Student: The target is a cyanovirin-N domain-containing protein from Colletotrichum: MKVSAVLALFATSAIATEFGKTCRDEHIDANTDVLTAKCDTGDGKGTLLDTSLNLNDCFGFQNNQIQYANQGHFGDVCKDCFSYRLPDPIYEIFGVFRVWMNCTCNGSPTESAINLDKTPISNKFGTLSCARG

The starting binder is an antibody Fv, numbered sequentially along each chain: VH: QVQLVQSGAEVKKPGASVKVSCKASGYSIVVDAMNWVRQAPGQGLEWMGWIVSFINFTNYAQKVQGRVTMTADTSTSTAYMDLRSLRSDDTAVYYCARTDLRDKDGAMAVWGQGTTVTVSS VL: DIVMTQTPLSLSVTPGQPASISCKSSQSLVDINGDDLLYWYLQKPGQPPQLLIYKASNRNSGVPDRFSGSGSGTDFTLKISRVEAEDVGIYYCMQTRGVPYTFGQGTKVEIK

A model of the two together, with the target as the first chain:
């Protein structure tokens, strides 16, 4: 479909924030806080690369929440992290799901959650990165 | 183990509202999605919506959009479904059902016992 | 909305005989990870539904191995290799690929 091909071309941009649109099989190792996934390289051929990202390089824990912080070491106080997908409240009609992470932080009885697709985590040519620009 | 205990049966007139509660026990508060599913007499199951309480995120079926509010109180481990402007075709058994976001990828593995709501003039 | 169609709607089975229930969706239930987001529930008389099968073919904990799920895409099947008296009830398929989540009409299984 020409419309699908045009959308696929834009979706295969070499740098994509909202990494859940171009990666699959994401998993967070609760012991290391390493996110692994298979991410589209943007070559237009659907080539996927195995990639990993240490989330301690991406997040800290401040103001009772998980927040972006370069070398923030959120894993010092946040444990038992895992990822999951929820429908996007705006784009659900197109089958769009967002990648979330929940952790137990500071022994709190309630989990802290963050929408990873709304963070600087991005797919750069098949490699996950959280470096801002 | 994990249990969901719902509030008792309700009889209502058309135009009224009903609020059904669903209390989780056997582990700390809902850190997952709580679904609400109803079943009219002699009919099948109808999903009404869900709430992800720790981020206060809700999603409602279009048929009840605008008439339903789903909430949760984490301090009491209780979810609520408030259905307004009741009609006779809202007569049903209302179930809460927990989706464990960590496991089984969206399955409703734990169900409450059901709450019968009867709407009649 | 994704329409879920079950056949048959009613099934009378002699104890010990097999039973098979079909569930067809109006569109593919495959997610980005390649999983079929299709679930099977049993509602026994007077009880809430209980989960039997998740993601098309995985038995829930405690579910006897006489229950099996198969299929992919839009066509799914629940099989009971030998129906027992305790298997009486209404069987529902359900999808979570799209919102709203939707159930099939149900298949009532009775003992003959």
């Amino acid at each position: 479909m020409k419309v699908s091909a045009v959308l696929a071309l834009f979706a295969t941009s070499a740098i994509a924030t909202e990494f859940g649109k171009t990666c699959r099989d994401e998993h967070i190792d609760a012991n290391t806080d390493v996110l692994t996934a298979k991410c589209d390289t943007g070559d237009g051929k659907g080539t996927l690369l195995d990639t990993s990202l240490n989330l301690n390089d991406c997040f800290g824990f401040q103001n009772n929440q998980i927040q972006y912080a370069n070398q923030g070491h959120f894993g010092d106080v946040c444990k038992d992290c895992f990822s999951y997908r929820l429908p996007d409240p705006i784009y659900e009609i197109f089958g769009v799901f967002r990648v979330w992470m929940n952790c137990t932080c500071n022994g709190s009885p309630t989990e802290s959650a963050i929408n990873l697709d709304k963070t600087p985590i991005s797919n750069k040519f098949g490699t996950l990165s959280c470096a801002r620009g | 183990q994990v249990q969901l205990v719902q509030s008792g049966a309700e009889v209502k007139k058309p135009g009224a509202s009903v609020k059904v509660s669903c209390k989780a026990s056997g582990y700390s508060i809902v850190v997952d999605a709580m679904n609400w599913v109803r079943q009219a007499p002699g009919q099948g199951l109808e999903w009404m919506g869900w709430i992800v309480s720790f981020i206060n995120f809700t999603n409602y079926a279009q048929k009840v959009q605008g008439r339903v509010t789903m909430t949760a109180d984490t301090s009491t481990s209780t979810a609520y479904m408030d259905l307004r402007s009741l009609r006779s075709d809202d007569t049903a058994v209302y179930y809460c059902a927990r989706t464990d976001l960590r496991d089984k990828d969206g399955a409703m593995a734990v169900w409450g016992q059901g709450t019968t709501v009867t709407v009649s003039s | 909305d994704i329409v879920m169609t079950q056949t048959p709607l009613s099934l009378s089975v002699t104890p010990g005989q097999p039973a098979s229930i079909s569930c067809k969706s109006s569109q593919s239930l495959v997610d980005i990870n390649g999983d079929d987001l299709l679930y099977w529930y049993l509602q026994k008389p007077g009880q809430p539904p209980q989960l039997l099968i998740y993601k098309a073919s995985n038995r829930n904990s405690g579910v006897p191995d006489r229950f099996s799920g198969s299929g992919s895409g839009t066509d799914f099947t629940l099989k009971i290799s030998r129906v027992e008296a305790e298997d009486v009830g209404i069987y529902y398929c359900m999808q979570t690929r799209g919102v709203p989540y939707t159930f099939g009409q149900g298949t009532k299984v009775e003992i003959k």

How does it sit?

Tutor: All structures and binding outcomes here are computed, not measured. Heavy-chain W50, V52 and F57 gather around target L86, and heavy-chain I55 meets target W100. Heavy-chain V31, F54, L101 and R102 cover the strands carrying target F82, Y84, N102 and E111. Light-chain N33 and V99 reach target D25 and E92, respectively.

Student: Heavy-chain F54 touches target Y84, N102 and A113; light-chain P100 makes no lasting contact. Do F54I and P100R together improve predicted affinity?

Tutor: Yes, and this mutant becomes the current lead. Isoleucine leaves target Y84 and spans N102, E111, S112 and A113, perhaps fitting those strands better than a ring. The new arginine grazes target E92, while heavy-chain R102 loses its salt bridge to target E111. Neither swap earns the credit alone.

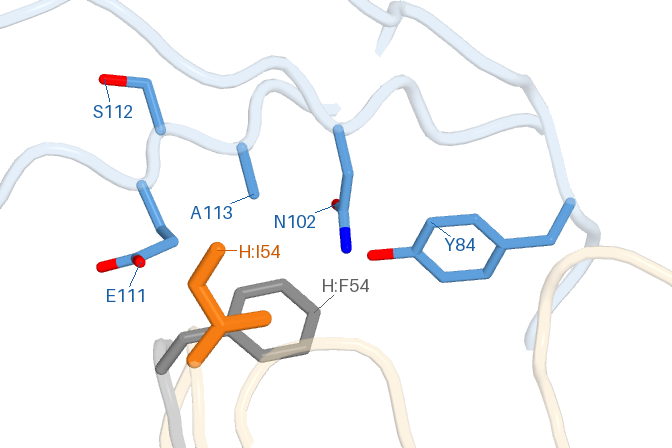
Heavy-chain F54I, old side chain gray and new orange, with target Y84, N102, E111, S112 and A113 in blue. In every panel, a dashed line is a polar contact in that particular model; the description keeps to bonds found in a majority of the models.

Student: Light-chain V99 rests against target P87 and E92. Is V99E a predicted upgrade or downgrade?

Tutor: A downgrade. Glutamate loses target P87 and puts a negative charge beside target E92, which probably repels it.

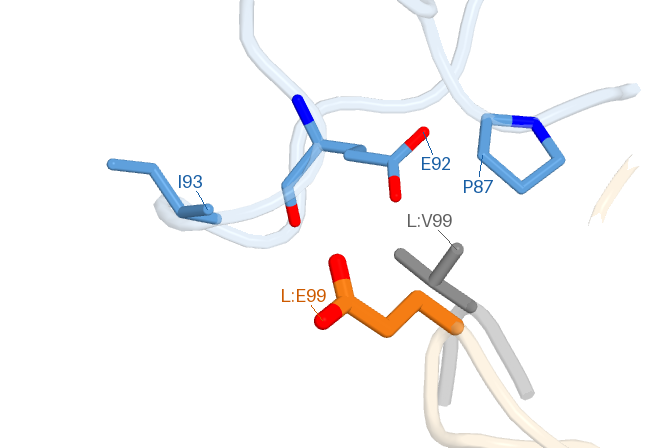
Light-chain V99E with target P87, E92 and I93.

Student: Heavy-chain L101 and R102 touch target Y84 and F82, respectively. Is the mutant with L101F and R102S modelled as a stronger binder?

Tutor: No, as a far weaker one. Its placement is too uncertain to read contacts from, so the cause stays open.

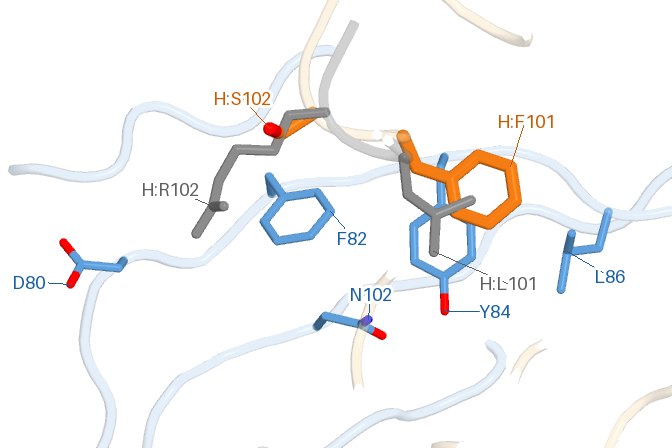
Heavy-chain L101F and R102S with target F82, Y84 and L86.

Student: Heavy-chain L101 leans on target Y84, and light-chain R97 brushes target F97. Should L101I with R97S keep, gain or lose binding?

Tutor: It is expected to lose binding. Isoleucine adds target F82 and serine still brushes F97, but heavy-chain I54 and F57 lose target A113 and P87, respectively. Branching nearer the backbone may disturb the fit, though either swap could be responsible.

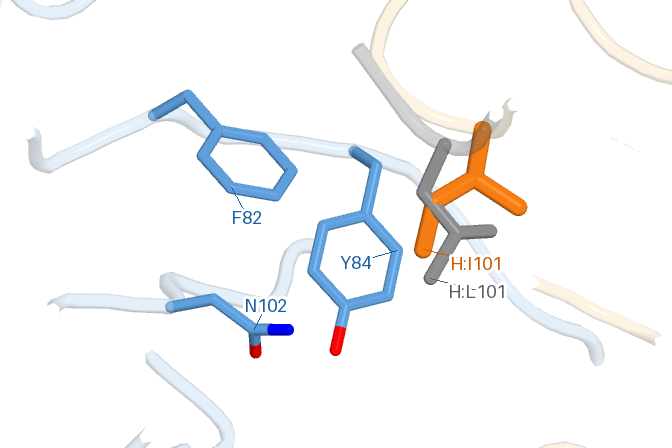
Heavy-chain L101I with target F82, Y84 and N102.

Student: Heavy-chain I54 spans target N102 and E111 to A113; light-chain V99 meets target P87 and E92. Do I54Q and V99K give better predicted affinity than the current lead has?

Tutor: No, poorer. Lysine forms a salt bridge with target E92 but loses P87, and glutamine keeps only target E111. The lost nonpolar packing seems to outweigh the charge pairing.

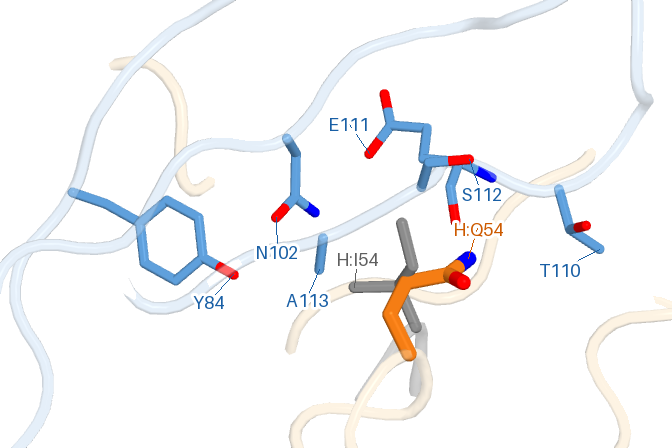
Heavy-chain I54Q with target N102, E111, S112 and A113.

Student: Heavy-chain R102 lies against target F82. Is R102K a computed upgrade or downgrade?

Tutor: Neither; a sideways move, so arginine stays. Lysine also lies against target F82, suggesting that either long, positive side chain serves.

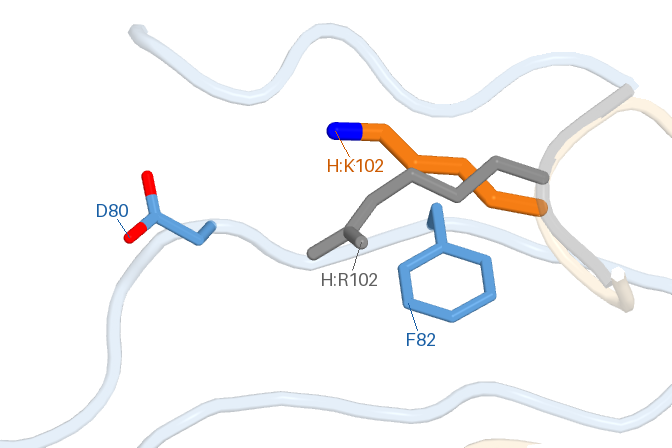
Heavy-chain R102K with target D80 and F82.

Student: Heavy-chain L101 contacts target Y84. Is the L101Y mutant predicted to bind more strongly?

Tutor: No, more weakly. Tyrosine keeps target Y84 and reaches L86, but heavy-chain W50 and F57 lose target L86 and P87, respectively. The larger ring may crowd its neighbours.

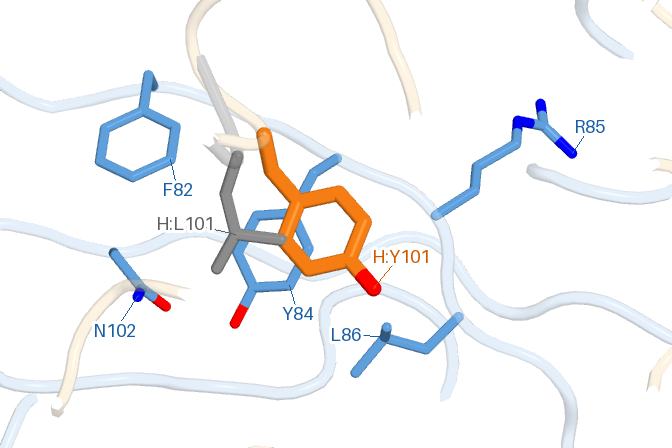
Heavy-chain L101Y with target F82, Y84 and L86.

Student: Heavy-chain F57 covers target L86 and P87. Is F57M expected to keep, gain or lose binding?

Tutor: A gain is expected, making this the current lead. Methionine touches target L86, P89 and W100; its flexible chain probably follows this hydrophobic patch better than a rigid ring.

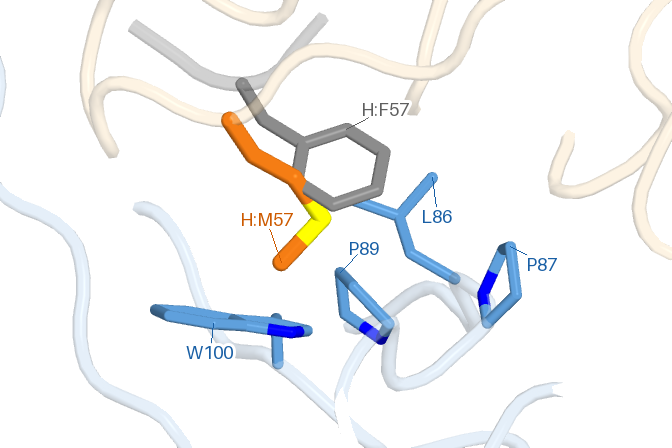
Heavy-chain F57M with target L86, P87, P89 and W100.

Student: Heavy-chain V31 skims target N102 and E111, while heavy-chain I54 contacts both, plus target S112 and A113. Do V31A and I54F improve modelled affinity?

Tutor: No, they lower it. Alanine meets target F82, phenylalanine trades target E111 and S112 for Y84, and heavy-chain W50 loses target L86. That fits a preference for isoleucine, without isolating it.

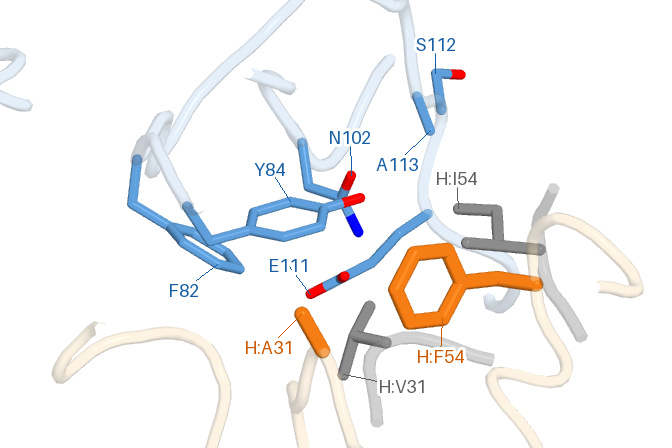
Heavy-chain I54F and V31A with target F82, Y84, N102 and E111.

Student: Heavy-chain V30 touches target E111, and light-chain R97 just reaches target F97. Is V30T with R97M a predicted upgrade or downgrade?

Tutor: Neither, so the current lead stands. Both contacts persist, plausibly because threonine resembles valine in shape and the light-chain position is peripheral.

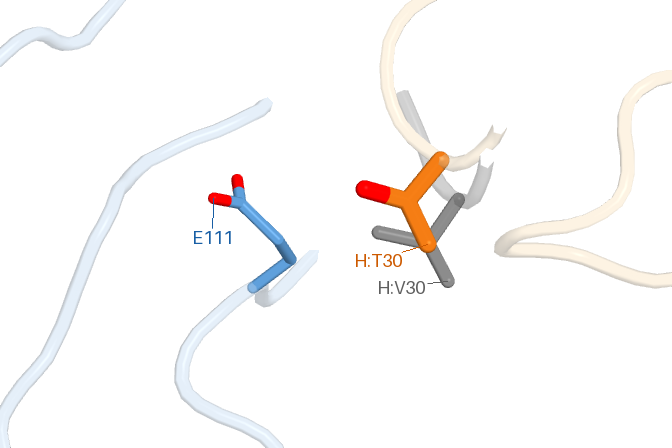
Heavy-chain V30T with target E111.

Student: Heavy-chain V31 skims target N102 and E111; light-chain N60 has no steady partner on the target. Is the mutant with V31H and N60F computed to be stronger?

Tutor: Yes, stronger, and it becomes the current lead. Histidine nestles against target F82, N102 and E111 and hydrogen-bonds to N102. Phenylalanine makes no lasting contact, so histidine is the likelier contributor, though the swaps are not tested separately.

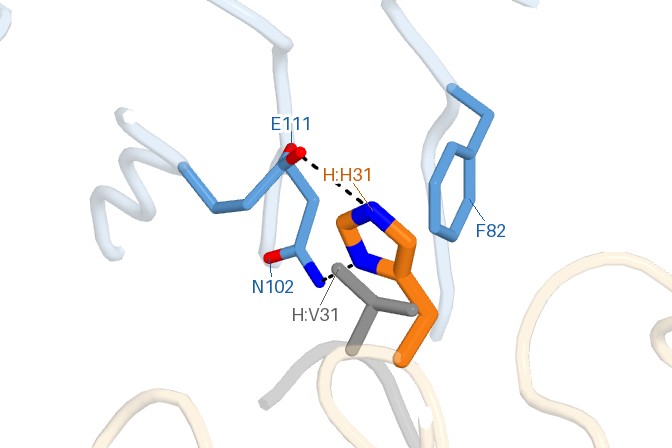
Heavy-chain V31H with target F82, N102 and E111.

Student: Heavy-chain L101 still rests on target Y84. Should L101V keep, gain or lose binding?

Tutor: A large loss is predicted. Valine retains target Y84, but heavy-chain H31 and I54 both lose target N102, hydrogen bond included. Leucine's shape may help seat those neighbouring loops.

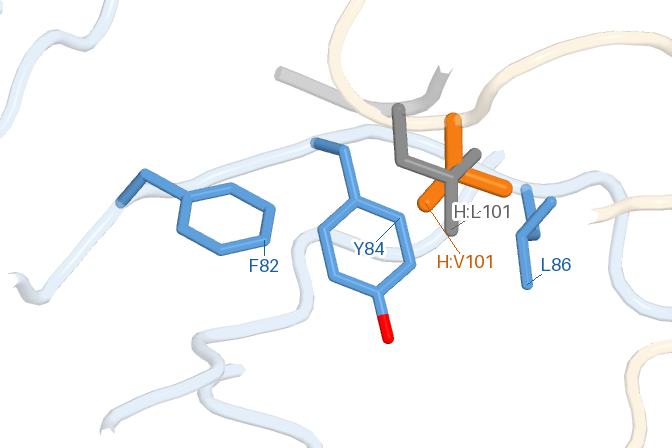
Heavy-chain L101V with target F82, Y84 and L86.

Student: Heavy-chain I54 covers target N102 and E111 to A113; light-chain R97 grazes target G95 and F97. Do I54M and R97L give better computed affinity?

Tutor: No, poorer. Methionine holds only target S112, leucine grazes target F97, and heavy-chain H31 loses target N102 and E111. A flexible chain may brace these strands less well, although the other swap could contribute.

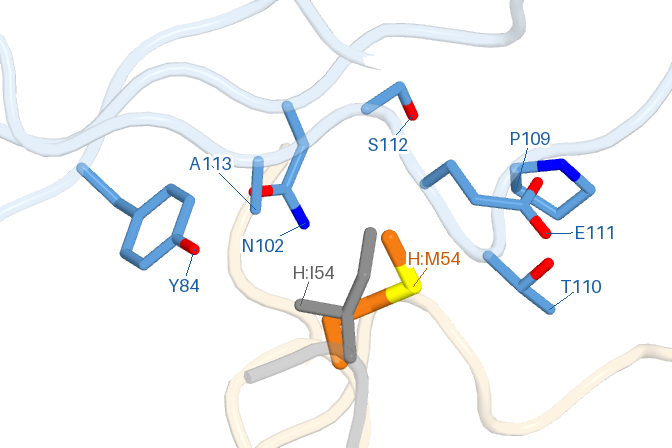
Heavy-chain I54M with target N102, E111, S112 and A113.

Student: Heavy-chain W50 lies on target L86 and P87, and light-chain N33 hydrogen-bonds to the backbone of target D25. Is W50Q with N33W a modelled upgrade or downgrade?

Tutor: A large downgrade. Glutamine finds no stable contact. The new tryptophan hydrogen-bonds to the backbone of target C23 and meets R24 and R85, but the binder shifts and heavy-chain H31 loses target N102. Removing one large ring, adding another, or both may unseat it.

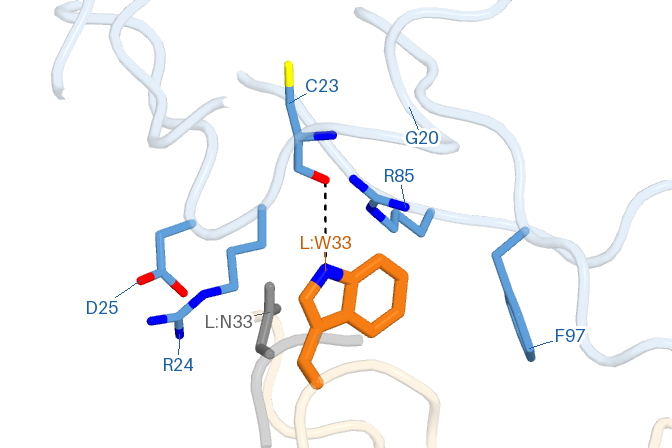
Light-chain N33W with target C23, R24, D25 and R85.

Student: Heavy-chain I54 spans target N102 and E111 to A113, and light-chain R100 now forms a salt bridge with target E92. Should I54V with R100Q keep, gain or lose binding?

Tutor: It is expected to lose binding. Valine reaches only target E111, glutamine loses the bridge, and heavy-chain H31 loses target N102. Shorter reach and lost charge may both matter.

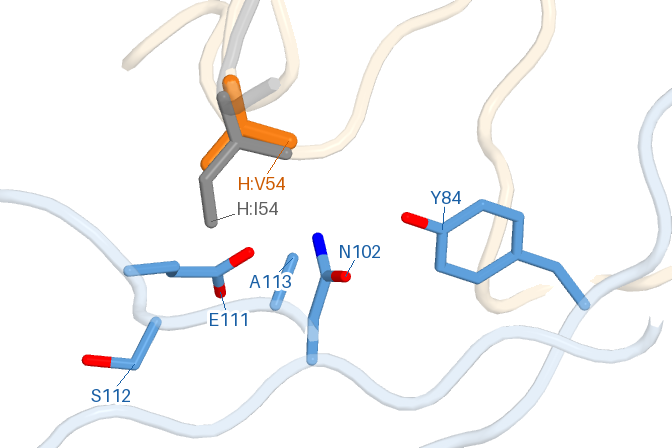
Heavy-chain I54V with target N102, E111, S112 and A113.

Student: Which design ranks best overall?

Tutor: The one carrying heavy-chain V31H, F54I and F57M with light-chain N60F and P100R. It has a confidently modelled interface and is predicted to bind far better than the start: VH: QVQLVQSGAEVKKPGASVKVSCKASGYSIVHDAMNWVRQAPGQGLEWMGWIVSIINMTNYAQKVQGRVTMTADTSTSTAYMDLRSLRSDDTAVYYCARTDLRDKDGAMAVWGQGTTVTVSS VL: DIVMTQTPLSLSVTPGQPASISCKSSQSLVDINGDDLLYWYLQKPGQPPQLLIYKASNRFSGVPDRFSGSGSGTDFTLKISRVEAEDVGIYYCMQTRGVRYTFGQGTKVEIK

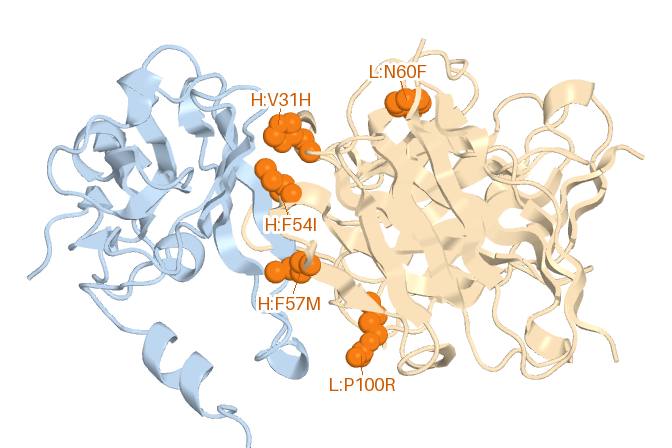
The whole final complex, target pale blue and binder pale orange, with side chains that differ from the start as orange spheres.

Student: What does this target want from a binder?

Tutor: The predictions favor closely fitted side chains on its strands: heavy-chain L101 on target Y84, heavy-chain I54 across target N102 and E111 to A113, and a hydrogen-bonding ring, heavy-chain H31, at target N102. Arginine or lysine suits heavy-chain position 102, against target F82.

The hydrophobic patch of target L86, P87 and W100 favors nonpolar partners: heavy-chain W50, V52, I55 and the flexible M57, plus light-chain V99. Polar links complete the interface, from light-chain R100 to target E92, light-chain N33 to target D25, and heavy-chain K104 to target E26 and S83.

The predictions argue against resizing heavy-chain L101 or placing negative charge beside target E92. Less directly, paired swaps caution against replacing heavy-chain I54 or W50, or enlarging light-chain N33. A new contact seems to help little when it costs neighbouring residues theirs.